Designing a minibinder against an ArsR family regulator

The target, an ArsR family transcriptional regulator from Betaproteobacteria: MSELFEEVANYFSLLCEPTRLKILYAVCNGERSVGDIVNEVESTQANVSRQINMLYRAKILARRKEGTQVYYRVDDEKTVDLCKAVCGRVAAQIGMPSPVVQLPVVAPKRRVAAR

The starting 70-residue minibinder: SKEKLKILKEELNKLLNADLDFEERFEREMKEGKASPERRESAARTLAKFEIAIDNLIDKIAEEEKKLAQ

The two are predicted to dock like this:
Amino acid sequence: MSELFEEVANYFSLLCEPTRLKILYAVCNGERSVGDIVNEVESTQANVSRQINMLYRAKILARRKEGTQVYYRVDDEKTVDLCKAVCGRVAAQIGMPSPVVQLPVVAPKRRVAAR
Amino acid sequence: SKEKLKILKEELNKLLNADLDFEERFEREMKEGKASPERRESAARTLAKFEIAIDNLIDKIAEEEKKLAQ
């Protein structure tokens, strides 16, 4: 039981960083290259790469190669759904419009076993 | 320089792709029942080496970005 709550706390710590949340927002509408994410979240290449790599290792993001380019997509839709719900609640509390970002229905067959 | 930063970004993409290729091969071995305990341990070491190399390359990019911002 205590190991469970430690793991749950570790999971939330992955979400407890504003740049990582912005990255999730940027990627949840479709695949993005690192360059696209850097431009959207207005951060450095190194910082974005660090945050993306943390999310990738945690299996929240997946990546795909195309030629010499690397693209990232959401792999853990439940995490994204959680973040959207919290974002909506917080935005309402502070009087800001929510960044409404919705993915189409997640198709199970889109998940590649290569992970 | 801006050229050095571009080269480092290209190297990071190459490293991320090599890591992905290795992960895909190992996942196939696991699904096909062809990953012995020894193979699993070896793959874990290889994946750890990729993780370290990726982190090191990101650090190099950070240093170059810092120089360009000055």
């Amino acid at each position: 039981m205590s190991e469970l709550f430690e793991e749950v706390a570790n999971y939330f710590s992955l979400l407890c960083e504003p740049t990582r949340l912005k990255i999730l927002y940027a990627v949840c509408n479709g695949e993005r290259s690192v360059g696209d994410i850097v431009n959207e979240v207005e951060s450095t290449q190194a910082n974005v790469s660090r945050q993306i790599n943390m999310l990738y290792r945690a299996k929240i993001l997946a990546r795909r190669k195309e030629g010499t380019q690397v693209y990232y997509r959401v792999d853990d839709e439940k995490t994204v759904d959680l973040c959207k719900a919290v974002c909506g609640r917080v935005a309402a509390q502070i009087g800001m419009p929510s960044p409404v970002v919705q993915l189409p229905v997640v198709a199970p067959k889109r998940r590649v076993a290569a992970r | 320089s801006k050229e050095k930063l571009k080269i480092l970004k290209e190297e990071l993409n190459k490293l991320l792709n090599a890591d992905l290729d290795f992960e895909e091969r190992f996942e196939r071995e696991m699904k096909e029942g062809k990953a012995s305990p020894e193979r699993r341990e070896s793959a874990a070491r290889t994946l750890a080496k990729f993780e370290i190399a990726i982190d090191n390359l990101i650090d190099k990019i950070a240093e170059e970005e810092k120089k360009l911002a000055q």

The target's site comprised a helical stretch from Gln45 to Arg57, strand residues Arg63, Arg64, Lys65, Val70 and Tyr72, and loop residues Thr44, Gly67 and Thr68. The binder's first helix lay mainly against the strands, and its second against the helical stretch. All structures and binding outcomes here were computed, not measured.

Mutating the binder's lysine 31 to asparagine, in the first helix, left the ranking about level with the starting design, which remained the current lead. Neither side chain made lasting contact with the target.

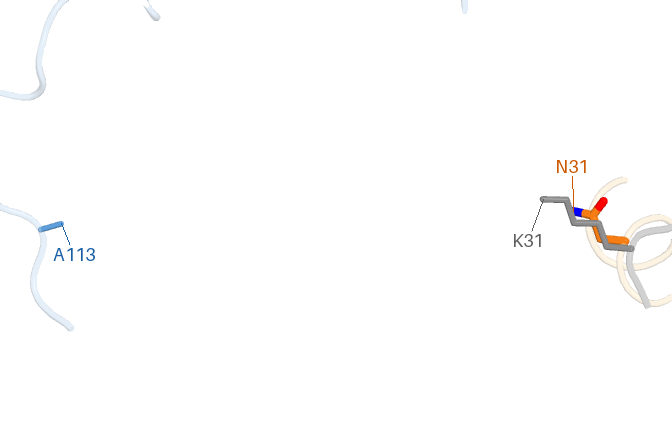
Lysine 31 to asparagine with target Ala113, showing the old side chain in gray, the new in orange and the target in blue. Throughout, dashed lines are the polar contacts of just the one model drawn; the text follows the consensus of the predictions, so the two can differ.

A first-helix variant combining asparagine 13 to leucine with aspartate 19 to tyrosine ranked worse and was dropped. Leucine rested on the target's Val70, as asparagine had, while tyrosine replaced a salt bridge to the target's Arg63 with packing. Losing that polar partnership may have hurt, but neither mutation was tested alone.

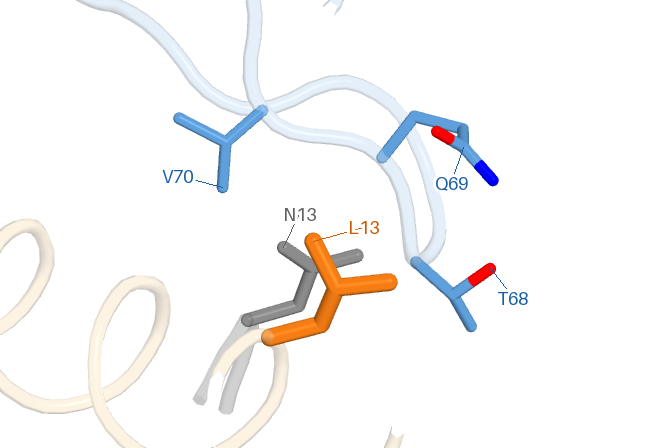
Asparagine 13 to leucine, with target Thr68, Gln69 and Val70.

Aspartate 59 to glutamate, in the second helix, scored about the same and was not kept. Both acids formed a salt bridge with the target's Arg50, which apparently tolerated either length.

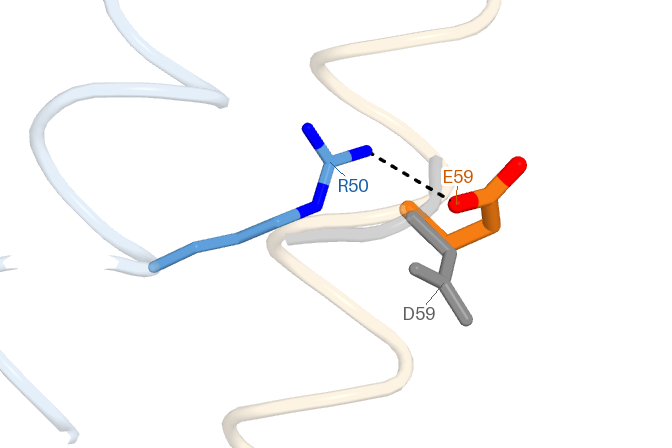
Aspartate 59 to glutamate, with target Arg50.

Pairing leucine 16 to valine with asparagine 17 to glycine, in the first helix, made little difference, and the current lead stood. Valine still packed against the target's Arg63 and Val70 but lost a backbone hydrogen bond to Arg63, and glycine only grazed the target's Lys65 and Val70. A new salt bridge from binder Glu23 to Arg63 may have compensated.

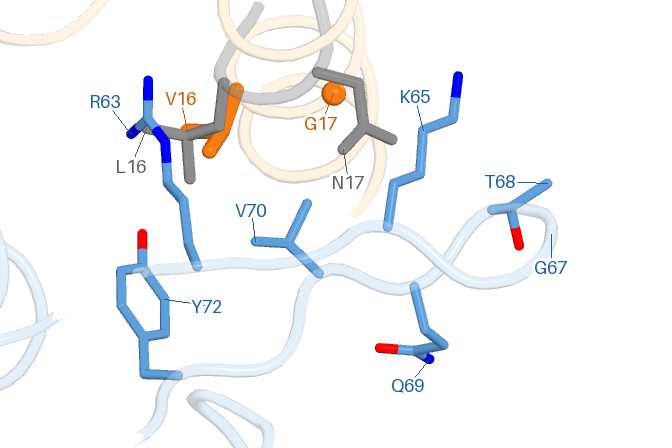
Leucine 16 to valine and asparagine 17 to glycine, with target Arg63, Lys65 and Val70.

In the second helix, glutamate 51 to serine with glutamate 65 to glycine scored far below the current lead and was discarded. Binder Glu51 had formed a salt bridge with the target's Arg57, while binder Glu65 had hydrogen-bonded to the backbone of the target's Gln45 and Ala46. The variant could not be placed reliably, and either loss might have been responsible.

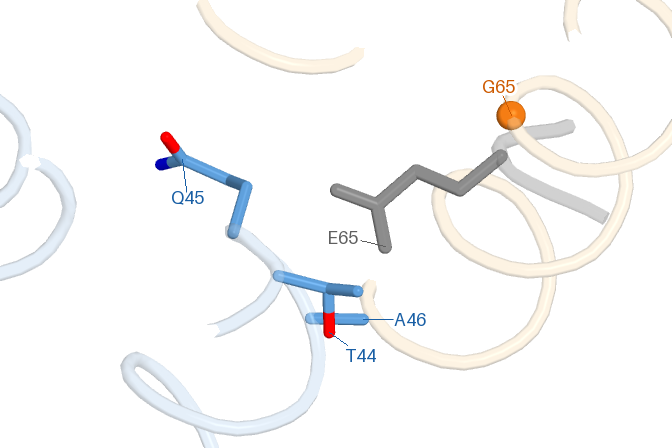
Glutamate 65 to glycine, with target Thr44, Gln45 and Ala46.

Glutamate 27 to glutamine with lysine 31 to serine ranked about level and was set aside. Neither first-helix position engaged the target steadily, before or after.

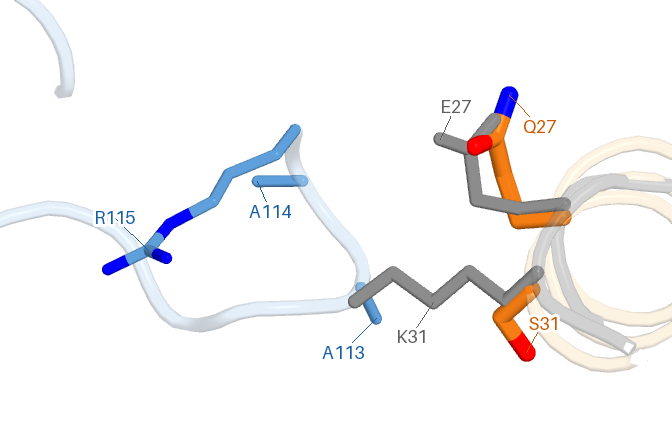
Glutamate 27 to glutamine and lysine 31 to serine, with target Ala113, Ala114 and Arg115.

The first-helix variant with leucine 20 to valine and glutamate 24 to proline ranked worse, leaving the current lead in place. Valine retained leucine's packing on the target's Arg63 and Arg64 and added Lys65 and Val70, and new polar contacts appeared elsewhere. These gains did not explain the decline. Position 24 had no stable target contact, but proline lacks a backbone NH and may have disturbed the helix.

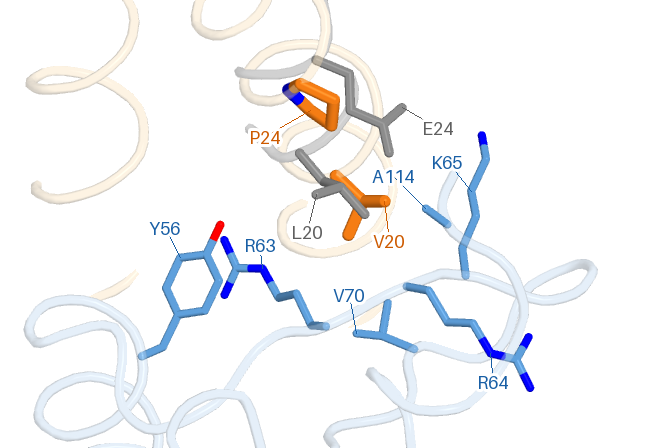
Leucine 20 to valine and glutamate 24 to proline, with target Tyr56, Arg63, Arg64 and Lys65.

Glutamate 51 to glutamine with glutamate 65 to arginine ranked far worse and was rejected. No dependable binding arrangement emerged. The second helix had again lost the acids facing the target's Arg57 and the Gln45 and Ala46 backbone, so their roles remained entangled.

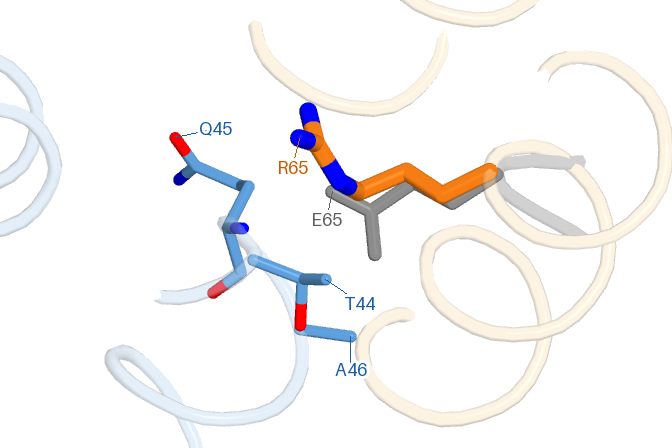
Glutamate 65 to arginine, overlaid on the earlier design's pose, with target Thr44, Gln45 and Ala46.

Leucine 20 to glutamine with glutamate 23 to aspartate, both in the first helix, scored below the current lead and was dropped. Glutamine hydrogen-bonded to the target's Arg63 but left Arg64. Aspartate kept the hydrogen bond to the target's Tyr56 and gained a salt bridge to Arg63, but no longer packed on the tyrosine. The added polar bonds perhaps failed to repay the lost nonpolar contact.

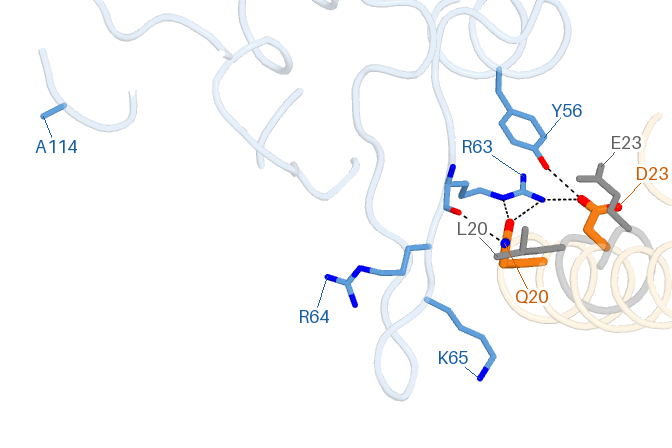
Leucine 20 to glutamine and glutamate 23 to aspartate, with target Tyr56, Arg63 and Arg64.

Isoleucine 54 to glutamine, in the second helix, ranked better, and this variant became the current lead. Isoleucine had brushed the target's Asn53, and glutamine lightly touched Asn53, Arg57 and Arg63, polar surroundings that plausibly suited an amide. The benefit may also have been indirect. Binder Asn17 and Leu20 gained packing on the target's Thr68 and Val70, respectively, and binder Glu23 formed a salt bridge with Arg63, although binder Leu16 loosened from Val70.

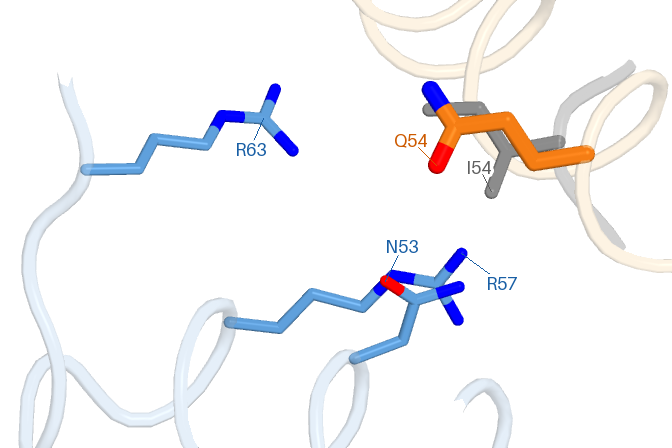
Isoleucine 54 to glutamine, with target Asn53, Arg57 and Arg63.

With aspartate 55 to valine, the design scored far below the current lead, and the mutation was discarded. This second-helix aspartate had formed a salt bridge with the target's Arg57, whereas valine made no persistent contact. The charge pair was probably important, and valine's poor helix propensity may have added to the cost.

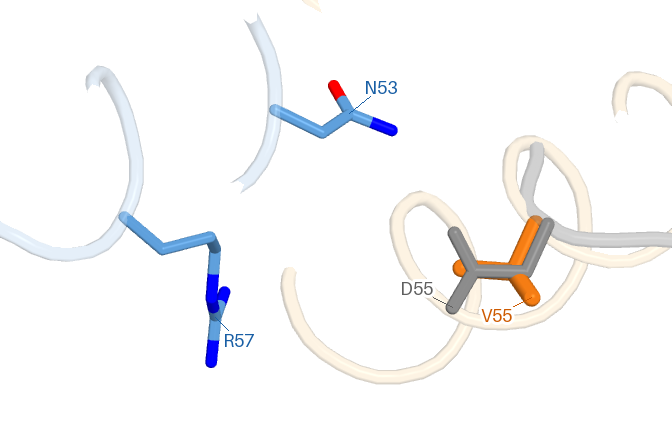
Aspartate 55 to valine, with target Asn53 and Arg57.

Leucine 12 to glutamate, in the first helix, with glutamate 65 to isoleucine, in the second, ranked far worse and was not kept. Glu12 hydrogen-bonded to the target's Gln45 and Ser49, which leucine had only skimmed. Isoleucine still packed on the target's Thr44 but lost the hydrogen bonds to Thr44 and to the Gln45 and Ala46 backbone. That loss was a likely cause, though a charge at position 12 could also have hurt.

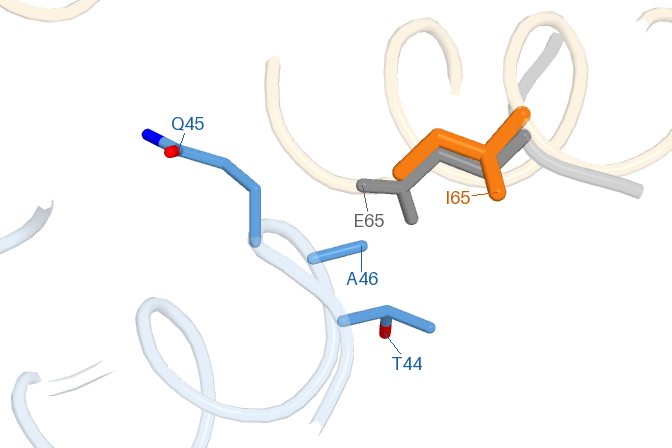
Glutamate 65 to isoleucine, with target Thr44, Gln45 and Ala46.

Leucine 16 to valine with aspartate 19 to glutamine scored above the current lead and replaced it, joining Gln54. In the first helix, valine packed on the target's Arg63 and Val70, which leucine by then only grazed. Glutamine exchanged the salt bridge to Arg63 for a hydrogen bond, suggesting that position 19 needed no charge. Neither mutation could be credited separately.

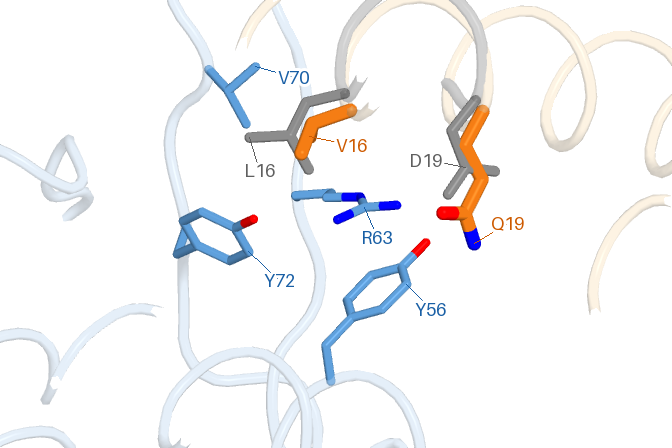
Leucine 16 to valine and aspartate 19 to glutamine, with target Tyr56, Arg63, Val70 and Tyr72.

Glutamate 65 to lysine, on its own, ranked far worse and was rejected. The modelled complex was too uncertain to interpret. This second-helix glutamate had bonded to the backbone of the target's Gln45 and Ala46, at the start of a helix, where free NH groups and partial positive charge favor a carboxylate. Lysine cannot accept those hydrogen bonds, nor can glycine, arginine or isoleucine through a side chain, which would explain every decline involving this position.

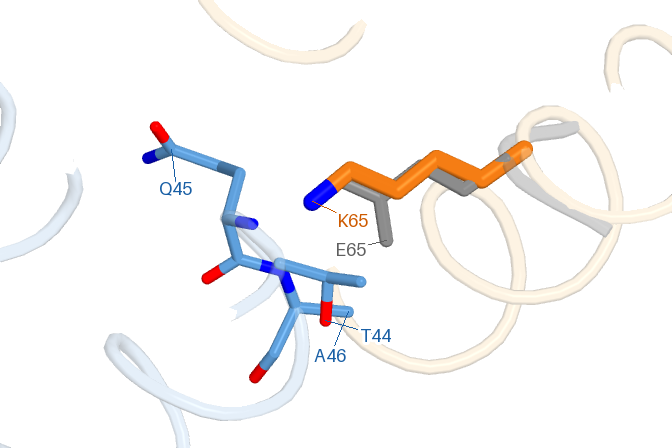
Glutamate 65 to lysine, overlaid on the earlier design's pose, with target Thr44, Gln45 and Ala46.

Glutamate 51 to asparagine scored about level, so the current lead stayed. This second-helix residue kept its packing and backbone hydrogen bond with the target's Arg57, and a hydrogen bond replaced the salt bridge. Binder Gln19 lost its bond to the target's Arg63. The charge at 51 seemed dispensable, pointing to position 65 in the earlier double mutations.

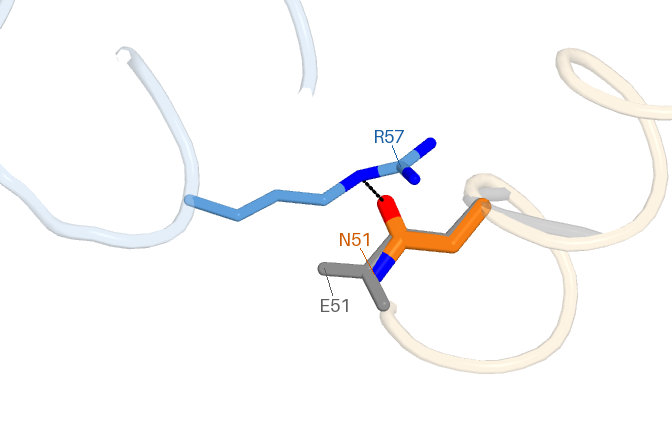
Glutamate 51 to asparagine, with target Arg57.

Leucine 15 to asparagine with asparagine 17 to glutamine, in the first helix, barely moved the ranking and was not adopted. Position 15 stayed clear of the interface. Glutamine preserved asparagine's packing and hydrogen bond to the backbone of the target's Thr68, and also reached Lys65. This perhaps offset the loss of binder Leu20's packing on Lys65 and binder Glu23's salt bridge to the target's Arg63.

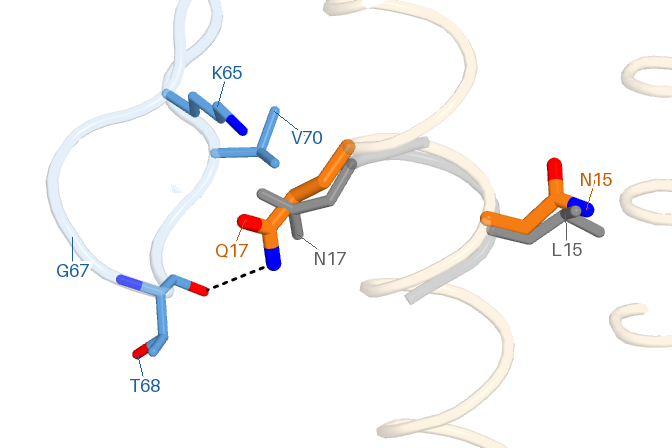
Asparagine 17 to glutamine and leucine 15 to asparagine, with target Lys65, Gly67, Thr68 and Val70.

Isoleucine 58 to valine, in the second helix, ranked worse and was dropped. Both residues packed against the target's Ala46, Ser49 and Arg50, so the contacts alone gave no explanation. Valine, one carbon smaller, probably filled the space less well.

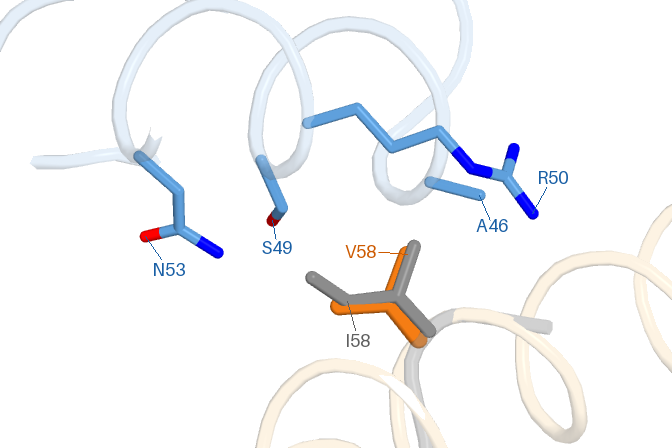
Isoleucine 58 to valine, with target Ala46, Ser49 and Arg50.

Lysine 9 to isoleucine, in the first helix, with glutamate 51 to asparagine, in the second, ranked about the same and was not kept. Isoleucine leaned on the target's Gln45 as lysine had, suggesting that the charge mattered little. Asparagine again hydrogen-bonded to the target's Arg57, and binder Gln19 again lost its bond to the target's Arg63.

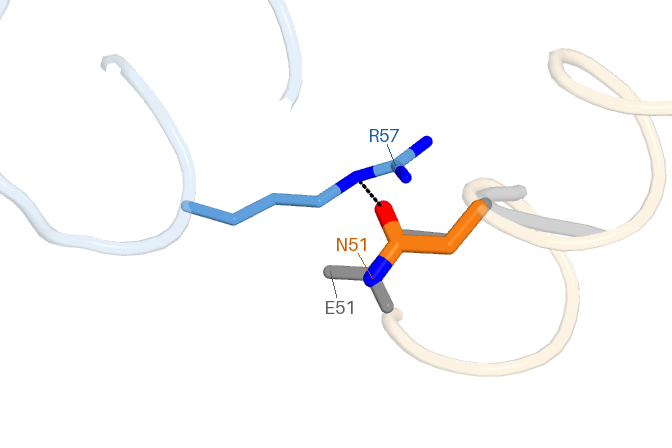
Glutamate 51 to asparagine, with target Arg57.

The best design carried isoleucine 54 to glutamine, leucine 16 to valine and aspartate 19 to glutamine. It ranked far better than the start, with a confidently predicted interface.

Its sequence: SKEKLKILKEELNKLVNAQLDFEERFEREMKEGKASPERRESAARTLAKFEIAQDNLIDKIAEEEKKLAQ

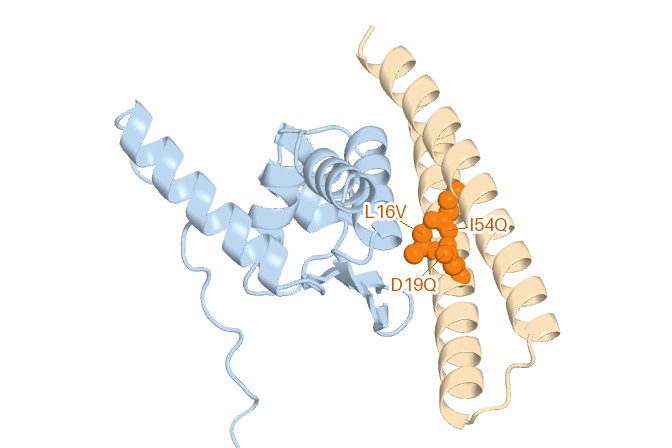
The final complex, with the target in pale blue, the binder in pale orange and side chains that differ from the start as orange spheres.

Against this target, the predictions favored a second helix with Glu65 capping the target's backbone at Gln45 and Ala46, Asp55 pairing with the target's Arg57, and Ile58 filling the surface by the target's Ala46, Ser49 and Arg50. Polar glutamine was preferred to isoleucine at binder position 54, while 59 accepted either acid and 51 accepted asparagine. In the first helix, on evidence from paired mutations, they favored Val16 and Gln19 against the target's Arg63, with Leu20 on the target's strand and Glu23 on its Tyr56. Binder positions 9, 15, 17, 27 and 31 appeared tolerant. The predictions argued against removing the acid at 55 or 65, shrinking 58 and, less certainly, putting proline in the first helix or trading packing for extra polar bonds.